The nanobody covered a patch made of two helices and a short loop on a four-helix bundle protein from Wenzhouxiangella sp. AB-CW3. This surface mixed acidic and basic side chains with a few hydrophobic ones.

Target sequence, possibly one domain of the protein: MTVWKEGVSLAADICRLTRHFPRQVQFGLGLQMQRSAISVPSNIAEGAARGSEKELLRFLKISRGSLMELDTQIRIASEIELFDQPETLLERIRVQNAKLNALIQTQKAKLL

Starting nanobody: EVQLVESGGGLVQAGGSLRLSCVASGIDILFATIAWYRQPPGNERDWVATIDPVGTYYADSVKGRFTVSRDNAKNTLYLQMNSLEPEDTATYYCWDLIHQIWGQGTLVTVSS

Numbering is sequential along each chain, with no antibody scheme applied. One target helix presented Glu6, Ser9, Asp13, Arg16 and Leu17, the loop supplied Phe83 to Gln85, and the other helix offered Thr88, Leu89, Glu91, Arg92, Arg94 and Val95. All structures and binding effects here came from computation, not experiment. Each step mutated the best design so far and was compared with it.

## Step 1: T33N

T33N sharply decreased predicted affinity. The binder's Thr33, in CDR1, had hydrogen-bonded to the target's Asp13, but with Asn the complex could not be modelled reliably. Asn can also donate hydrogen bonds, so the reach and branched shape of Thr may have mattered as much as its polarity.

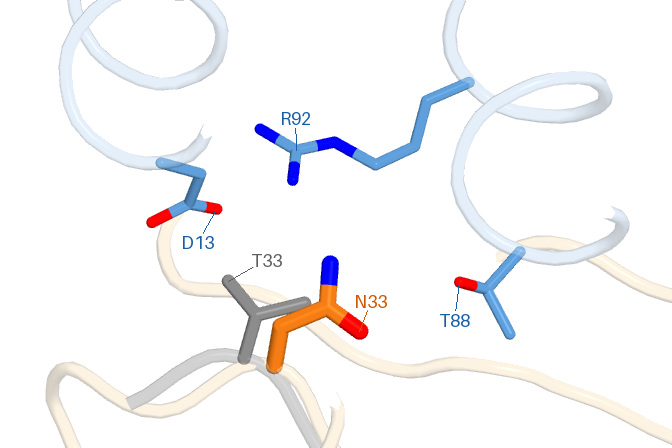
T33N beside target Asp13, Thr88 and Arg92, with the old side chain gray, the new one orange and target residues blue. Each close-up shows one of several predicted models, with close polar atoms joined by dashes; the text follows the consensus of the predictions, so the two can differ.

## Step 2: I98M

With I98M, predicted affinity fell a long way. Ile98 in CDR3 had rested against the target's Asp13, Arg16 and Leu17, whereas Met kept only Arg16. The binder's Trp95 also lost target Asp84, though its Tyr37 gained a hydrogen bond to Gln85. Flexible, unbranched Met probably filled this spot less snugly.

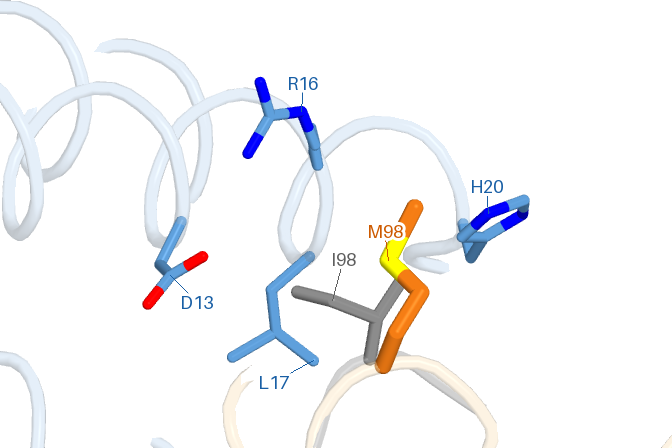
I98M with target Asp13, Arg16, Leu17 and His20.

## Step 3: D52L

D52L caused a large decrease in predicted affinity. Asp52 in CDR2 had lain against the target's Arg92 and formed a salt bridge with it. Leu, similar in size but uncharged, only grazed Ser9 and Arg92, and CDR3 lost contact with target Asp84 and Leu17. Removing the arginine's charge partner was the likely cause.

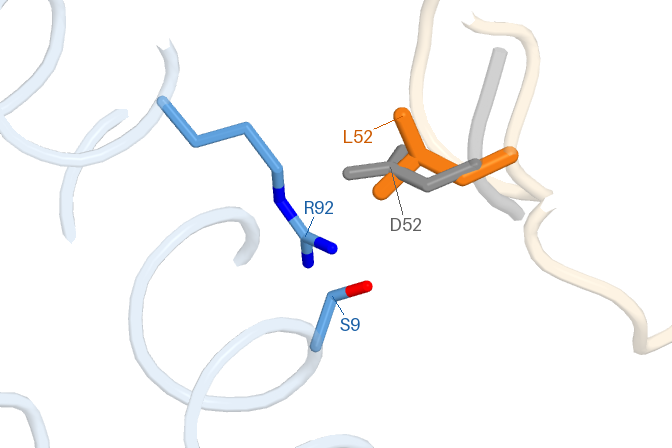
D52L with target Ser9 and Arg92.

## Step 4: T33N+V54Y

Predicted affinity dropped steeply for T33N+V54Y, and no dependable binding geometry emerged. Val54 in CDR2 had touched the target's Glu6 and Ser9. Since T33N had been very damaging alone, this step showed only that a larger, aromatic residue at 54 did not rescue it.

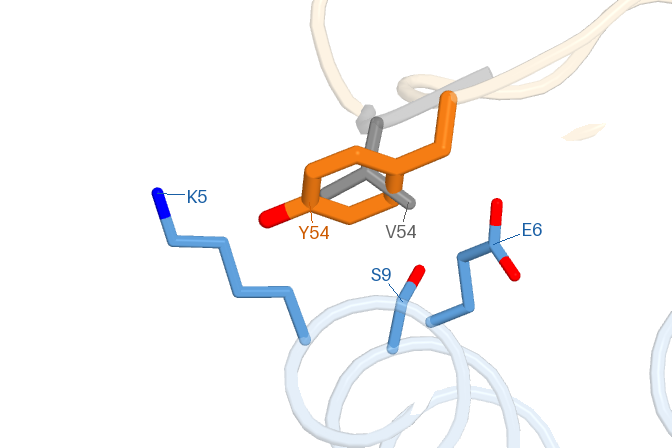
V54Y with target Lys5, Glu6 and Ser9.

## Step 5: Y57K+L97G

Y57K+L97G greatly decreased predicted affinity and left the binder's placement uncertain. Tyr57 in CDR2 had covered the target's Arg92 and Val95, while Leu97 in CDR3 had met Asp13 and Leu89. Lys would bring a positive charge near an arginine, and Gly would remove a hydrophobic side chain. Either could have been responsible.

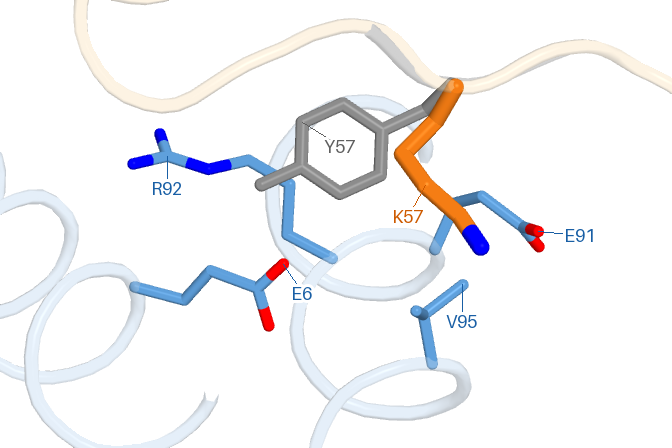
Y57K, overlaid on the earlier design's pose, with target Glu6, Glu91, Arg92 and Val95.

## Step 6: A35S+Y57Q

For A35S+Y57Q, predicted affinity decreased. Position 35 in CDR1 only brushed the target's Thr88, whether Ala or Ser. Gln57 held on to Arg92 but lost Val95, which suggested a cost to removing the ring, although the mutations were not separated. Elsewhere, the binder's Tyr37 gained a hydrogen bond to Gln85, and its Lys63 no longer sat near the like-charged target Arg94.

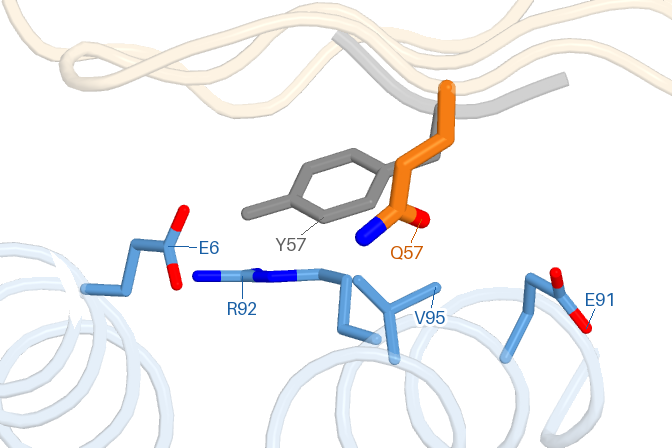
Y57Q with target Glu6, Glu91, Arg92 and Val95.

## Step 7: W95R

W95R brought predicted affinity down heavily. Trp95 in CDR3 had spread across the target's Asp84, Gln85 and Thr88, and the Arg variant had no reliable bound position. A positive charge near Asp84 might look attractive, but it apparently could not replace the broad, rigid indole ring.

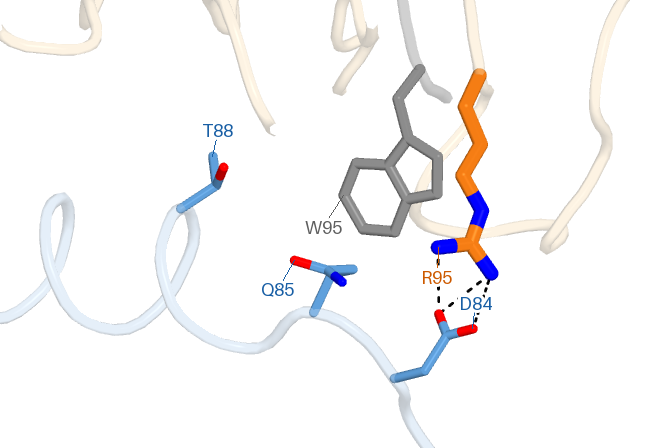
W95R with target Asp84, Gln85 and Thr88.

## Step 8: D52W+L97G

A large decrease in predicted affinity followed D52W+L97G. The pair removed both the carboxylate that met the target's Arg92 and the leucine that met Asp13 and Leu89. Trp may also have crowded the site, but the model was too uncertain to show this or to divide the blame.

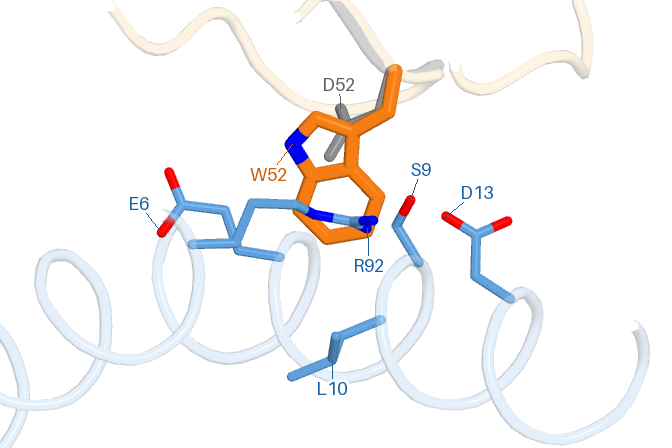
D52W, overlaid on the earlier design's pose, with target Ser9, Leu10, Asp13 and Arg92.

## Step 9: Y58W+L97T

Y58W+L97T lowered predicted affinity severely, with no trustworthy complex to inspect. Tyr58 in CDR2 had only skimmed the target's Glu91. Thr97, shorter and more polar than Leu, may have been a poor partner for target Leu89, although the bulkier Trp58 could also have disturbed the binder.

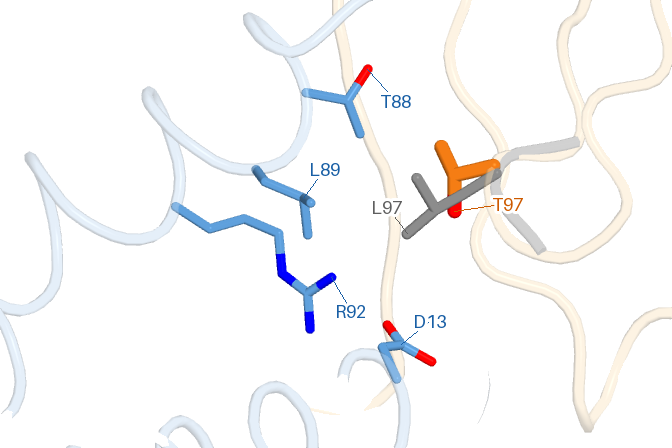
L97T, overlaid on the earlier design's pose, with target Asp13, Thr88, Leu89 and Arg92.

## Step 10: D52E

D52E increased predicted affinity. Glu52 kept the packing and salt bridge with the target's Arg92 and added a hydrogen bond to Ser9, while the binder's Val54 gave up its contact with that serine. The extra methylene seemingly let one carboxylate reach both helices. The mutation was carried forward, making this the best design so far.

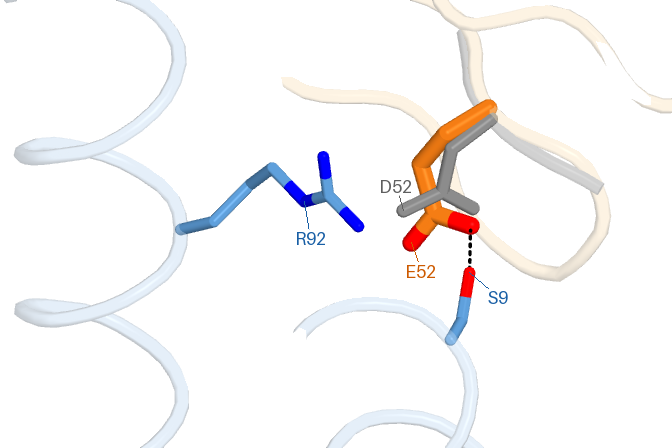
D52E with target Ser9 and Arg92.

## Step 11: Y57M

Predicted affinity decreased with Y57M. In the Glu52 design, Tyr57 had lain against the target's Glu91, Arg92 and Val95, and Met touched the same residues. The binder's Val54 even regained Ser9, Trp102 gained a hydrogen bond to Asp84, and Lys63 was no longer near Arg94. The contacts therefore did not explain the loss, though a flat ring may suit an arginine better than a flexible chain does.

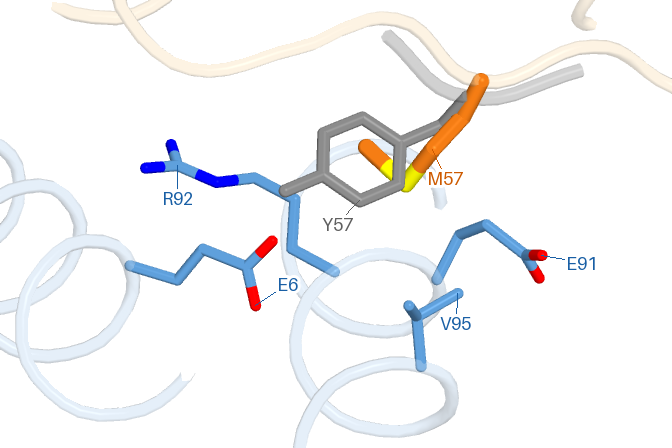
Y57M with target Glu6, Glu91, Arg92 and Val95.

## Step 12: I34L

I34L left predicted affinity essentially unchanged. Neither residue at this CDR1 position made lasting contact with the target, consistent with a conservative swap outside the interface. It was not kept.

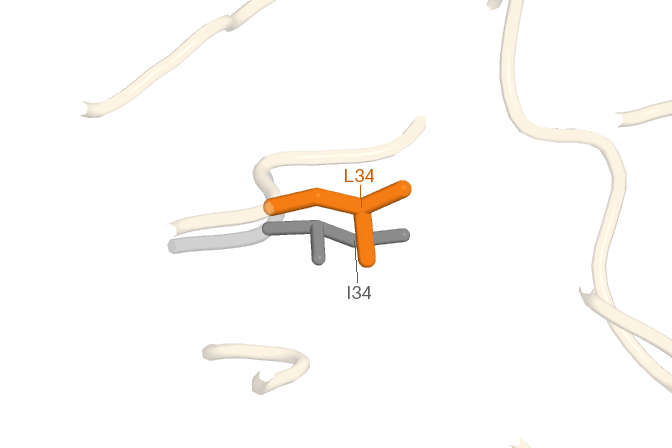
I34L, with no target residue near enough to draw.

## Step 13: L30R+E52D

L30R+E52D decreased predicted affinity. Position 30 in CDR1 had no persistent target contact before or after. Asp52 retained the salt bridge to the target's Arg92 but lost the hydrogen bond to Ser9, which the binder's Val54 touched again. This mirrored step 10, so the shorter acid was the likelier cause.

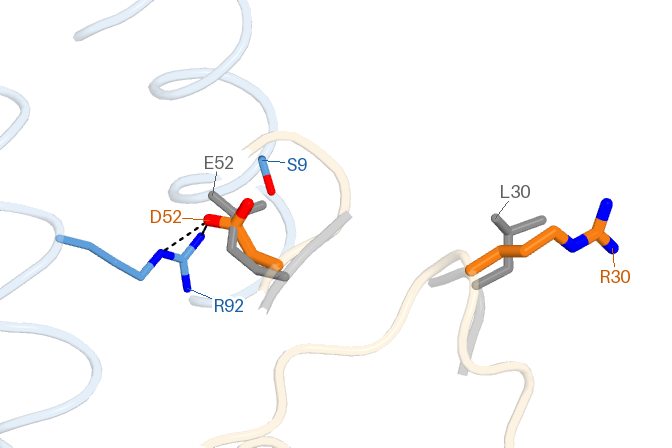
E52D and L30R, with target Ser9 and Arg92.

## Step 14: Y57K+L97V

With Y57K+L97V, predicted affinity plunged and the binding arrangement was unresolved. Val97 kept some of the hydrophobic bulk that Gly had lacked in step 5, but it may have been too short to span the target's Asp13 and Leu89. Lys57 near Arg92 remained an equally plausible problem.

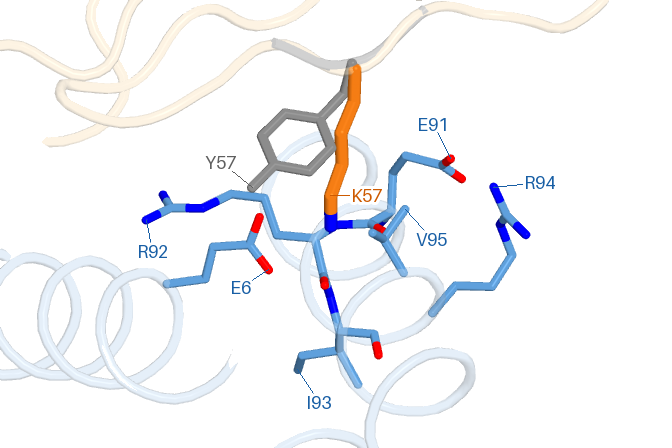
Y57K, overlaid on the earlier design's pose, with target Glu91, Arg92, Arg94 and Val95.

## Step 15: T33I+E52Y

T33I+E52Y produced a steep decrease in predicted affinity. Ile33 touched the target's Asp13 but had no hydroxyl to bond with it. Tyr52 lay against Leu89 and Arg92 and hydrogen-bonded to the Thr88 backbone, at the expense of the salt bridge and the Ser9 bond. The binder's Ile98 gained His20, but Val54, Trp95 and Leu97 lost Glu6, Thr88 and Asp13, respectively. The new packing apparently could not make up for these combined losses.

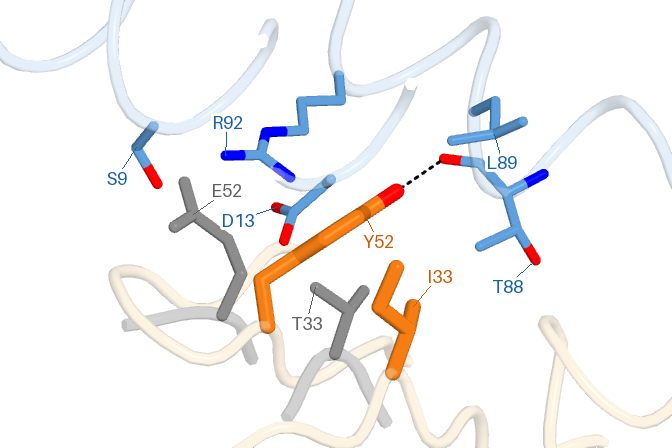
E52Y and T33I with target Ser9, Asp13, Thr88, Leu89 and Arg92.

## Step 16: L30E

Predicted affinity stayed about level after L30E. Like Leu and Arg before it, Glu30 formed no stable contact with the target, so its charge presumably had little to act on. Leu30 was retained.

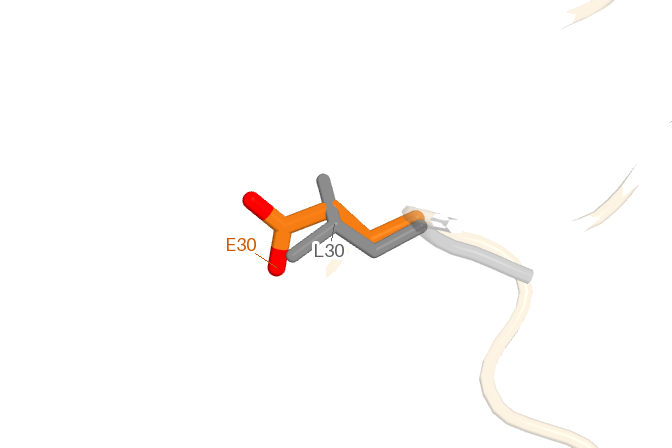
L30E, with no target residue within drawing range.

## Step 17: T50Y+L97Y

T50Y+L97Y decreased predicted affinity by a wide margin and gave no credible docked structure. Thr50 in CDR2 had sat against the target's Thr88, and Leu97 against neighbouring Leu89 as well as Asp13. Two new aromatic rings may have overfilled this central region, though neither was tried alone.

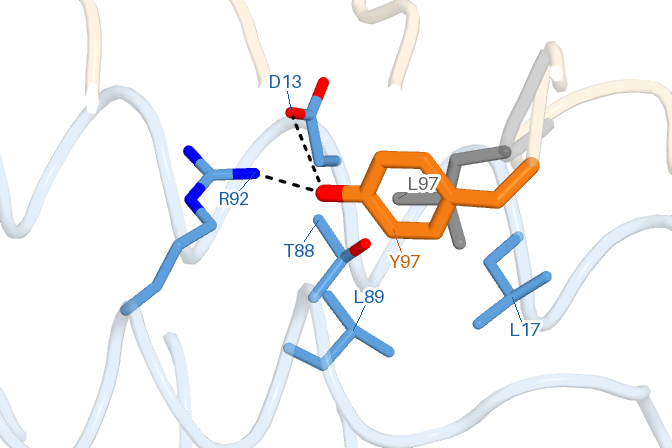
L97Y with target Asp13, Leu17, Thr88, Leu89 and Arg92.

## Step 18: I98V+Q100R

Under I98V+Q100R, predicted affinity went down. Val98, like Met earlier, kept the target's Arg16 but lost Asp13 and Leu17. Gln100, also in CDR3, had touched Phe83 and hydrogen-bonded to the Asp84 backbone, whereas Arg bonded to the Leu82 backbone instead. The binder's Trp95 also lost Thr88. Either mutation could have loosened the fit of CDR3.

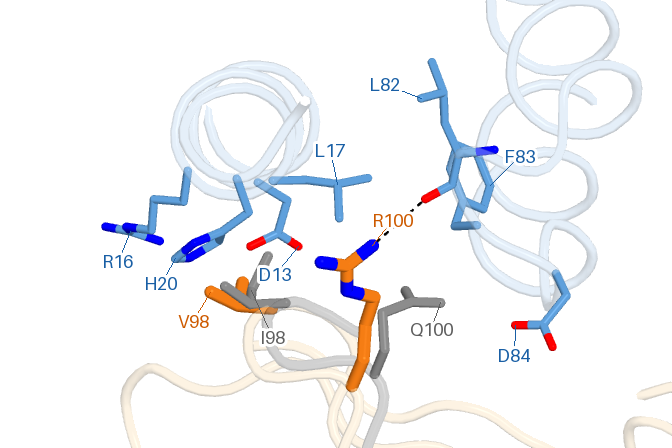
I98V and Q100R with target Asp13, Arg16, Leu17, Leu82, Phe83 and Asp84.

## Step 19: G55S+H99S

G55S+H99S increased predicted affinity, and both mutations were kept. Gly55 in CDR2 had made no lasting target contact, but Ser55 lay against the target's Glu6 and hydrogen-bonded to it. Position 99 in CDR3 had no regular partner as either His or Ser. The new bond was the most visible explanation, although an indirect contribution from H99S could not be excluded.

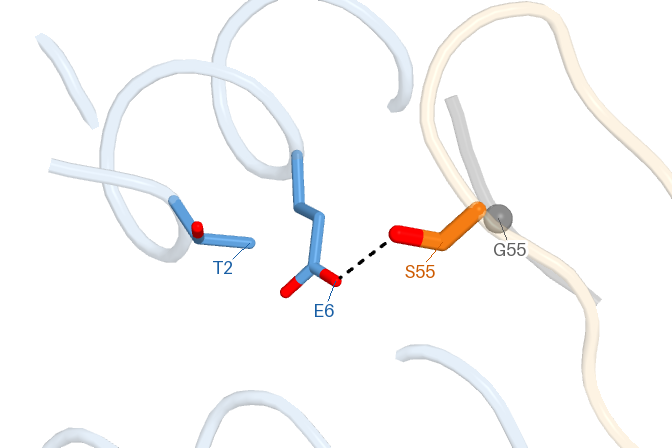
G55S with target Thr2 and Glu6.

## What the predictions favored

The best design overall carried D52E+G55S+H99S. Its interface was modelled with confidence, and its predicted affinity was far above that of the starting nanobody.

Final sequence: EVQLVESGGGLVQAGGSLRLSCVASGIDILFATIAWYRQPPGNERDWVATIEPVSTYYADSVKGRFTVSRDNAKNTLYLQMNSLEPEDTATYYCWDLISQIWGQGTLVTVSS

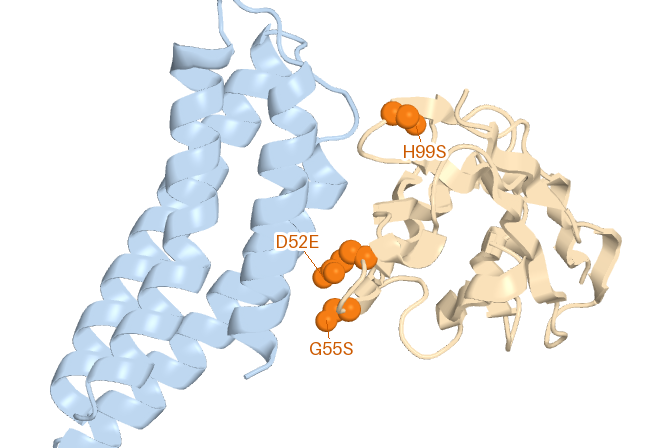
The whole final complex, with the target pale blue, the binder pale orange and the side chains that differ from the start as orange spheres.

Along the target's first helix, the predictions favored well-placed hydrogen bonds: binder Thr33 to Asp13, Glu52 to Ser9 and, less certainly, Ser55 to Glu6. Position 52 did best with an acid, and better with Glu than Asp. In the final model Glu52 still lay against Arg92, although the salt bridge was no longer evident.

Around those bonds, the target favored side chains of particular shapes. Binder Trp95 covered Gln85 and Thr88, Tyr57 covered Arg92 and Val95, and Ile98 fitted against Arg16 and Leu17. Leu97 met Asp13 and Leu89, and every variant replacing it fared much worse, though always alongside a second mutation. Gln100 held the target's loop at Phe83 and Asp84. Framework residues Tyr37, Trp47 and Trp102 added contacts between Gln85 and Glu91 but were never varied.

The predictions argued against losing the acid at binder position 52, giving up the rings at 57 and 95, or replacing Thr33 or Ile98, even with chemically similar residues. L30E and I34L, away from the interface, made little difference. The binder's Lys63 remained close to the target's Arg94, and whether mutating it would help was left untested.